# A nanobody on a DUF465 domain-containing protein: substitutions at the interface

The target was a DUF465 domain-containing protein from a Myxococcota bacterium, numbered from its first residue: MSELLKSELEEKLQVLKIEHQALDKRLIELEKHLSMTTEEQMEAARLKKQKLRKKDEMSIIKDKLKQIEPES

The binder was a nanobody, numbered sequentially along its chain, and it began as: QVQLVETGGGLVQTGGSLRLSCKASGRYVSYLVYGWFRQAPGKERDFVAKIGRSDGSTTYADSVKGRFTISRDNASNMVYLLMNNLKPEDTAVYYCAASLIDDPDTILERYYDYWGQGTQVTVSS

Every structure and every outcome in this talk was computed; nobody measured binding, so better and worse here mean predicted better and worse.

## 1. p.Asp103Ser

We began in CDR3, the third binding loop of the nanobody. The binder's Asp103 formed a salt bridge with the target's Arg46 and a hydrogen bond to its Gln50. This variant put a small, uncharged serine there.

On this binder, p.Asp103Ser was predicted to bind the target more tightly, and it became the current lead. Yet Ser103 made only a marginal contact with Gln50. The visible contacts did not explain the gain, since a salt bridge had disappeared and nothing listed had replaced it.

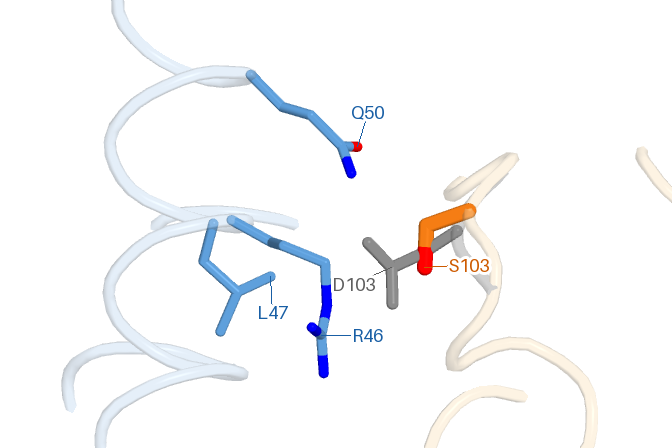
Close-up of p.Asp103Ser, with the old side chain in gray, the new one in orange and the target's Arg46, Leu47 and Gln50 in blue. Only one of the repeated predictions is pictured each time, with dashes for its possible hydrogen bonds; the text goes by what most predictions agree on, which may be fewer bonds.

## 2. p.Tyr28Asn

Next we moved to CDR1. The binder's Tyr28 lay against Glu11, Gln14, Val15 and Ile18 of the target, a largely helical surface. The substitution swapped that aromatic ring for a short, polar amide.

With p.Tyr28Asn logged, predicted affinity for the target worsened, so the current lead stayed in place. Asn28 kept just a slight contact with Ile18, although the binder's Tyr31 gained a hydrogen bond to Glu11. The likely reason was the loss of a large aromatic surface against the helix.

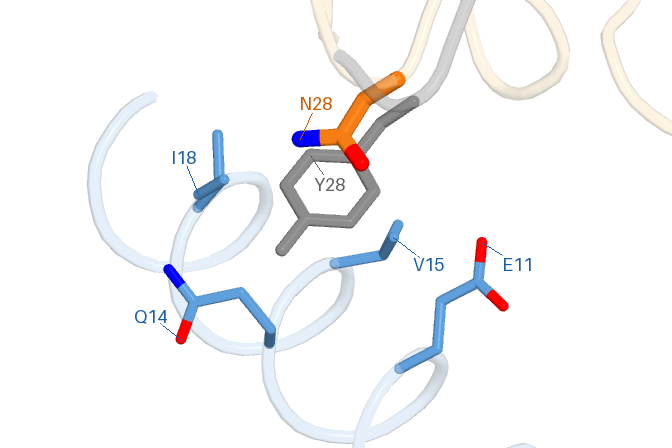
Close-up of p.Tyr28Asn, with the target's Glu11, Gln14, Val15 and Ile18.

## 3. p.Arg110Lys

Back in CDR3, the binder's Arg110 had a mixed neighborhood. It made a salt bridge with the target's Glu43, but it also lay against Arg26, a residue of like charge, and its backbone hydrogen-bonded to that same Arg26. Lysine kept the positive charge on a different side chain.

On this prediction, p.Arg110Lys would have made binding no different, and it was not carried forward. Lys110 retained both the salt bridge with Glu43 and the backbone hydrogen bond to Arg26, while the packing on Arg26 went. The preserved positive charge probably accounted for the even result.

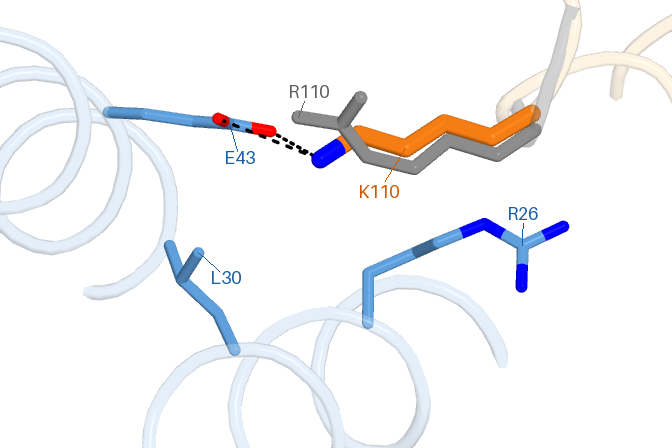
Close-up of p.Arg110Lys, with the target's Arg26, Leu30 and Glu43.

## 4. p.Tyr28Phe

This variant returned to Tyr28, still resting on Glu11, Gln14, Val15 and Ile18 in the current lead. Phenylalanine kept the ring and removed only the hydroxyl.

p.Tyr28Phe yielded a binder predicted to grip the target just as firmly as the current lead, which we kept. Phe28 still packed on Glu11, Val15 and Ile18, losing only Gln14. Set beside the asparagine variant, this suggested that the ring mattered more than the hydroxyl.

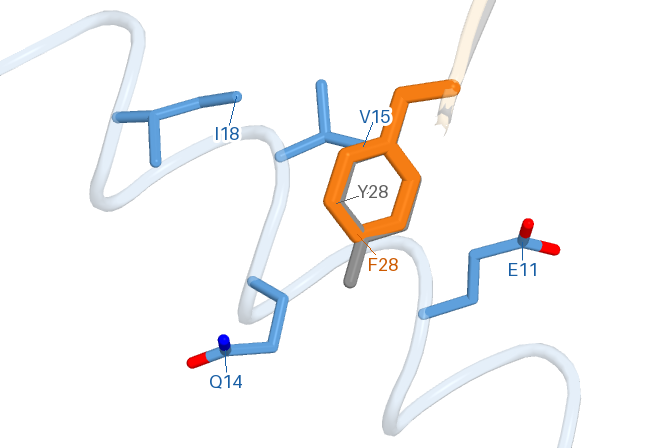
Close-up of p.Tyr28Phe, with the target's Glu11, Gln14, Val15 and Ile18.

## 5. p.Tyr111Ile

The binder's Tyr111, near the end of CDR3, packed against Arg26, Glu43 and Leu47 of the target and hydrogen-bonded to Glu43. Isoleucine offered a greasy side chain with neither ring nor hydroxyl.

The model said p.Tyr111Ile severely weakened the interface with the target, and the lead was unchanged. It could not place this variant reliably, so there were no new contacts to read. An aliphatic side chain cannot replace both the aromatic packing and the hydrogen bond, which may be why it fared so badly.

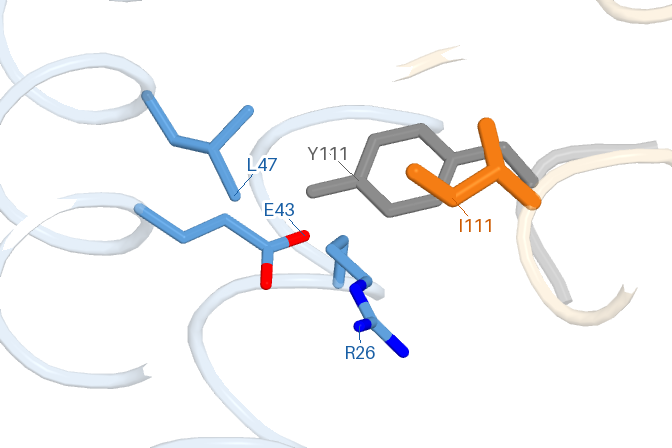
Close-up of p.Tyr111Ile, with the target's Arg26, Glu43 and Leu47.

## 6. p.Ile101Tyr

The binder's Ile101 nestled against Ala22 and Leu23 of the target. Here the substitution went the other way, from a compact aliphatic residue to a bulky aromatic one.

The binder with p.Ile101Tyr was predicted to underperform the current lead by a wide margin, and it was set aside. Again the predicted complex was too uncertain to yield contacts. Tyrosine's extra bulk may not have fitted where isoleucine did.

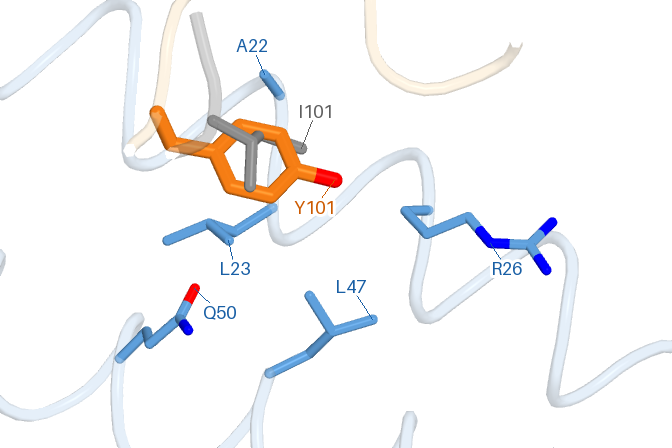
Close-up of p.Ile101Tyr, with the target's Ala22, Leu23, Arg26, Leu47 and Gln50.

## 7. p.Ser103Gln

We came back to position 103, where the lead's serine only brushed the target's Gln50. Glutamine was also uncharged, but considerably longer.

On this binder, p.Ser103Gln was predicted to bind the target far more loosely, so serine remained. No dependable placement emerged for Gln103. Since both residues are polar and neutral, added length was the plainest suspect.

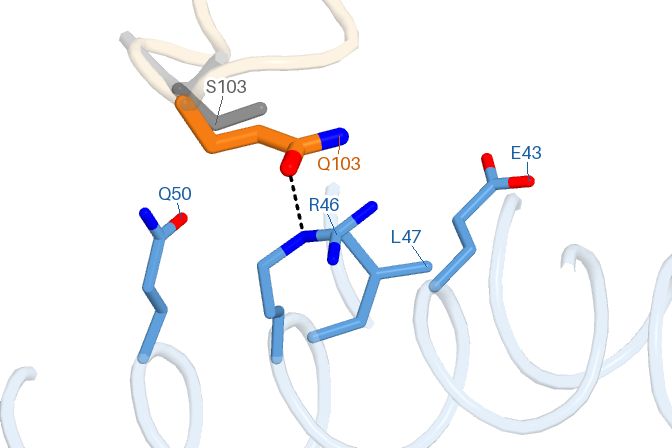
Close-up of p.Ser103Gln, with the target's Glu43, Arg46, Leu47 and Gln50.

## 8. p.Tyr31Leu/p.Tyr111Phe

This variant carried two substitutions. In CDR1, Tyr31 had packed on the target's Glu11 and Val15; in CDR3, Tyr111 had packed on Arg26, Glu43 and Leu47 and hydrogen-bonded to Glu43. The first lost its ring, the second only its hydroxyl.

With p.Tyr31Leu/p.Tyr111Phe logged, predicted affinity for the target worsened greatly, and the lead stood. Neither new side chain had a trustworthy position. Lost aromatic packing at 31 and the lost hydroxyl at 111 were both plausible causes, but the pair could not tell us how to divide the blame.

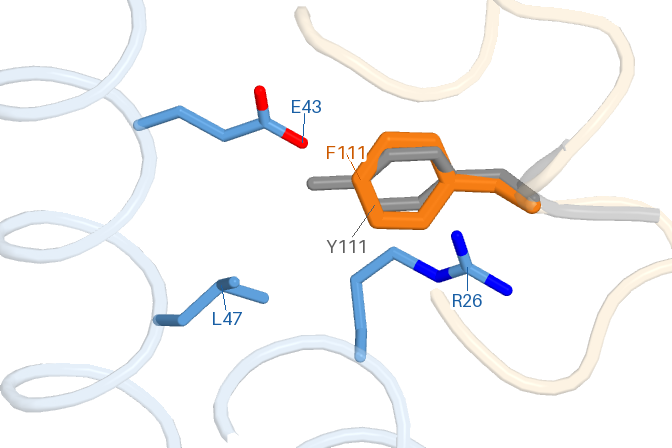
Close-up of p.Tyr111Phe from the double variant, laid onto the earlier design's pose, with the target's Arg26, Glu43 and Leu47.

## 9. p.Tyr31Phe/p.Ile101Thr

Another pair followed. Tyr31 again began against Glu11 and Val15, and Ile101 against Ala22 and Leu23. Phenylalanine preserved the ring at 31, while threonine made position 101 smaller and more polar.

On this prediction, p.Tyr31Phe/p.Ile101Thr would have made binding weaker, and neither change was kept. Phe31 held both of its contacts, but Thr101 kept only Leu23. Elsewhere, Arg110 moved off the target's Arg26, while the binder's Asp113 gained a salt bridge with it and Tyr111 a backbone hydrogen bond. Reduced hydrophobic contact at 101 may have contributed, though the two effects were not separated.

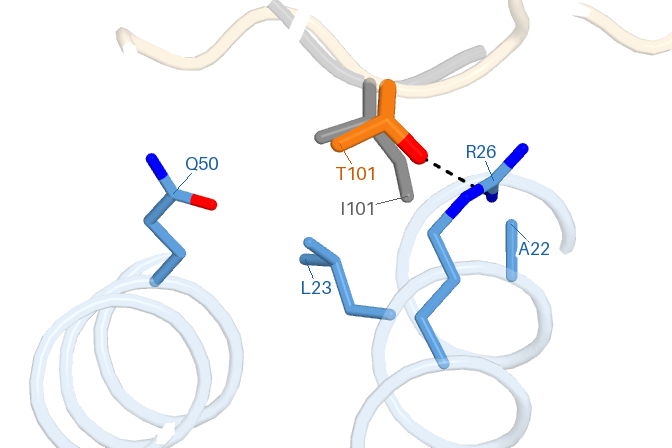
Close-up of p.Ile101Thr, with the target's Ala22, Leu23, Arg26 and Gln50.

## 10. p.Arg110His

The lead's Arg110 still bridged to the target's Glu43 and lay against Arg26. Histidine was a smaller ring, only partly charged near neutral pH.

p.Arg110His yielded a binder predicted to grip the target less firmly than the current lead, so arginine stayed. His110 packed on Arg26 and hydrogen-bonded to it, but the salt bridge with Glu43 was gone. Lysine had kept that bridge and held level, so its loss was a reasonable explanation here.

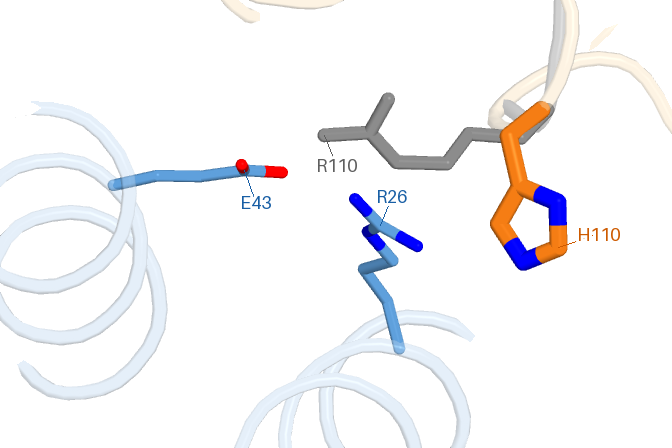
Close-up of p.Arg110His, with the target's Arg26 and Glu43.

## 11. p.Gly52Ser/p.Asp105Gly

Gly52, in CDR2, had no steady contact with the target. Asp105, in CDR3, made a salt bridge with Arg46 but also sat close to Glu43, another acid. The two were changed together, to serine and glycine.

The model said p.Gly52Ser/p.Asp105Gly strengthened the interface with the target, and both substitutions entered the current lead. Ser52 still had no steady contact. Gly105 made a backbone hydrogen bond to Glu43, and the binder's Ser103 gained one to Glu43 as well. Against that, Arg110 lost its salt bridge with Glu43 and Tyr111 its packing on Leu47. Removing an acid beside Glu43 may have helped, but the share due to each substitution remained unknown.

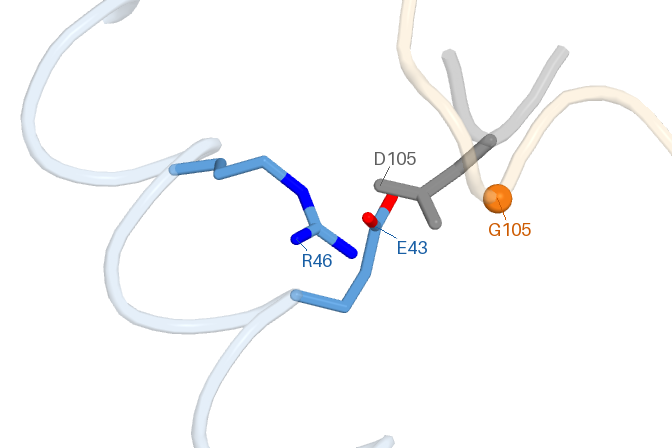
Close-up of p.Asp105Gly, with the target's Glu43 and Arg46.

## 12. p.Tyr31Ile

This time position 31 changed alone. Tyr31 packed on the target's Glu11 and Val15, and isoleucine took away the aromatic ring.

The binder with p.Tyr31Ile was predicted to underperform the current lead badly, and it went no further. The model gave no settled picture of Ile31. The missing ring was the likeliest reason, as an aliphatic residue was hydrophobic too.

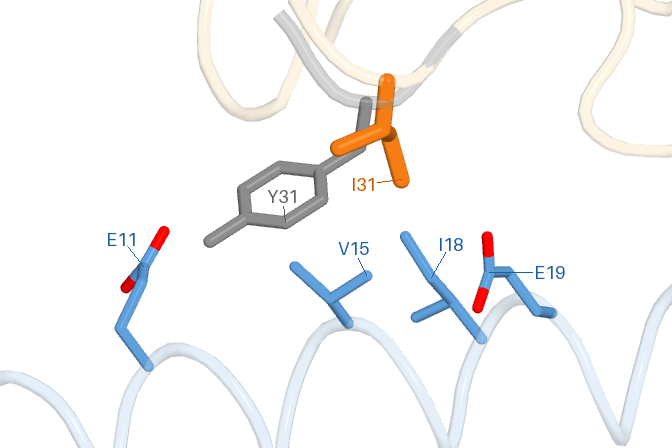
Close-up of p.Tyr31Ile, with the target's Glu11, Val15, Ile18 and Glu19.

## 13. p.Asp102Ser

In the lead, Asp102 touched the target through its backbone, which hydrogen-bonded to Gln50. The substitution changed only the side chain, from an acid to a small neutral group.

On this binder, p.Asp102Ser was predicted to bind the target much more loosely, so aspartate was retained. The complex could not be modelled with confidence. The contacts offered no explanation, because the aspartate side chain had no listed partner on the target.

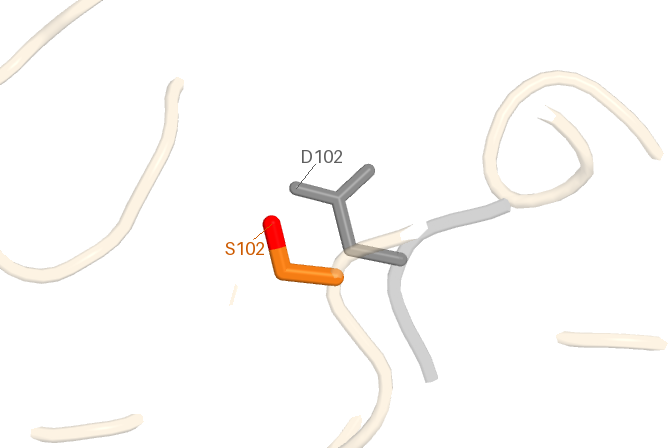
Close-up of p.Asp102Ser, with no target residue close enough to be drawn.

## 14. p.Ser103Asp

Here the original aspartate returned to position 103, now in a loop with Gly105. The lead's Ser103 hydrogen-bonded to the target's Glu43.

With p.Ser103Asp logged, predicted affinity for the target worsened, and serine held its place. Asp103 regained the salt bridge with Arg46 and packed on Leu47, but the hydrogen bonds to Glu43 from positions 103 and 105 both vanished. An acid near Glu43 was probably unwelcome, even with an arginine within reach.

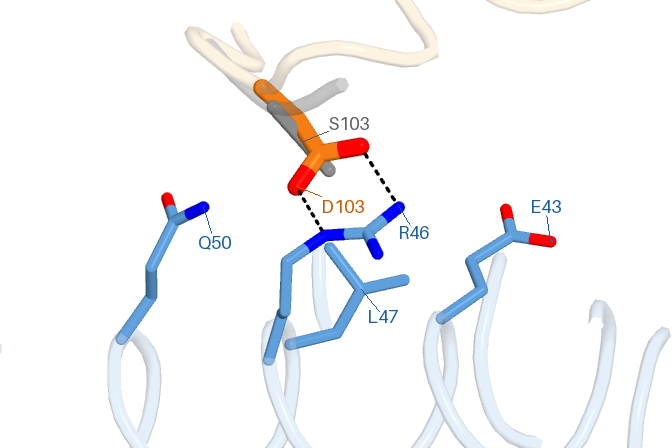
Close-up of p.Ser103Asp, with the target's Glu43, Arg46, Leu47 and Gln50.

## 15. p.Arg110His

The same histidine was tested again in the updated lead. Arg110 no longer had its bridge to Glu43; it simply lay against the target's like-charged Arg26.

On this prediction, p.Arg110His would have made binding weaker, and it was not adopted. His110 still packed on Arg26, and the binder's Leu100 gained contact with Glu19. This time no salt bridge was there to lose, so the contacts left the decline unexplained.

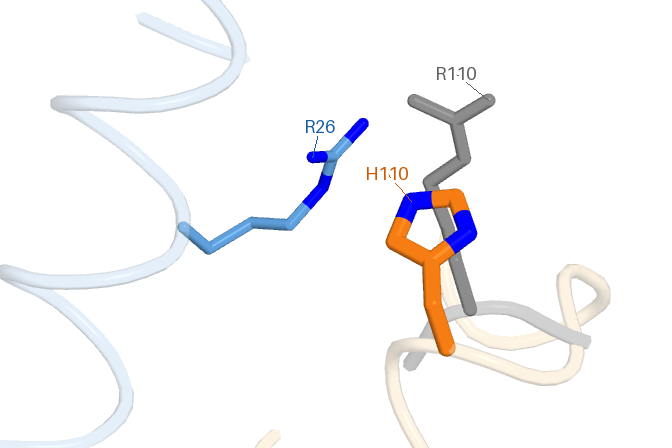
Close-up of p.Arg110His in the updated lead, with the target's Arg26.

## 16. p.Leu100His

The binder's Leu100, in CDR3, packed on Ile18 and Ala22 of the target. Histidine was more polar, but still had a flat ring for packing.

p.Leu100His yielded a binder predicted to grip the target more firmly than the current lead, and it took over that role. His100 kept Ile18 and Ala22 and added Glu19, while Tyr31 gained a hydrogen bond to Glu11. A polar aromatic ring may have suited this mixed greasy and acidic patch better than leucine.

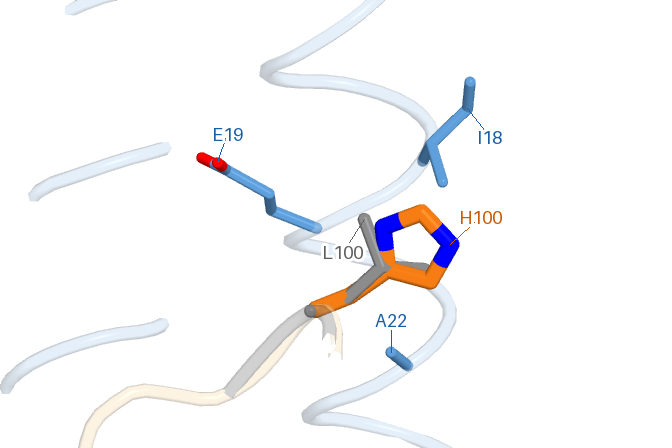
Close-up of p.Leu100His, with the target's Ile18, Glu19 and Ala22.

## 17. p.Ser103Asp/p.Pro104Arg

This pair changed neighbors in CDR3. Ser103 hydrogen-bonded to the target's Glu43, and Pro104 packed on Arg46. The variant placed an acid at the first position and a base at the second.

The model said p.Ser103Asp/p.Pro104Arg weakened the interface with the target, so the lead stood. Asp103 bridged to Arg46, packed on Leu47 and hydrogen-bonded to Gln50. Arg104 still packed on Arg46, but now with like charges close together. Gly105 lost its backbone hydrogen bond to Glu43, and Ile101 its packing on Arg26. Charge repulsion at 104 was plausible, though aspartate at 103 had already fared worse alone.

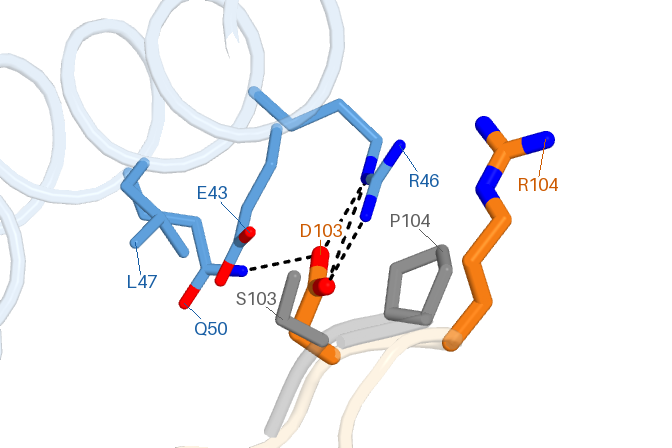
Close-up of p.Ser103Asp/p.Pro104Arg, with the target's Glu43, Arg46, Leu47 and Gln50.

## The overall best

The best design was the lead from p.Leu100His. It combined Ser52, His100, Ser103 and Gly105, and was predicted to bind far better than the starting nanobody: QVQLVETGGGLVQTGGSLRLSCKASGRYVSYLVYGWFRQAPGKERDFVAKISRSDGSTTYADSVKGRFTISRDNASNMVYLLMNNLKPEDTAVYYCAASHIDSPGTILERYYDYWGQGTQVTVSS

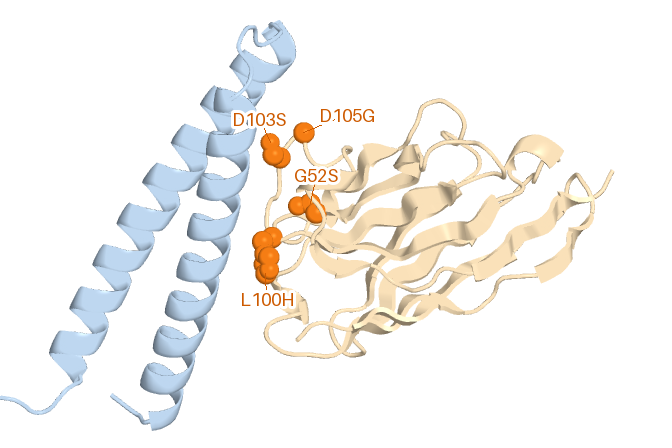
The whole final complex, with the target in pale blue, the binder in pale orange and the side chains that differ from the start as orange spheres.

## What this target wants from a binder

The predictions favored aromatic residues in CDR1 against the helical stretch around Glu11, Val15 and Ile18. At 28, tyrosine and phenylalanine were equivalent and asparagine was worse. At 31, tyrosine was the safe choice: isoleucine alone failed badly, while phenylalanine was tested only alongside another change.

In CDR3, they favored histidine at 100, beside Ile18, Glu19 and Ala22, and isoleucine at 101, near Ala22 and Leu23. Tyrosine at 101 was far worse; threonine's effect was never isolated. Tyr111 was best kept for its contacts with Arg26 and Glu43, and Asp102 was best kept too, though for reasons the contacts did not reveal.

Around Glu43 and Arg46, the predictions favored a small, neutral serine at 103, over both aspartate and the longer glutamine. Glycine at 105 looked promising, but it arrived together with Ser52. At 110, arginine was preferred to histidine, and lysine matched it in the one background tested.

The broad lesson was to avoid trading aromatic rings for aliphatic or small polar groups in CDR1, and to be wary of acids near Glu43. A new salt bridge with Arg46 was no guarantee of a better prediction.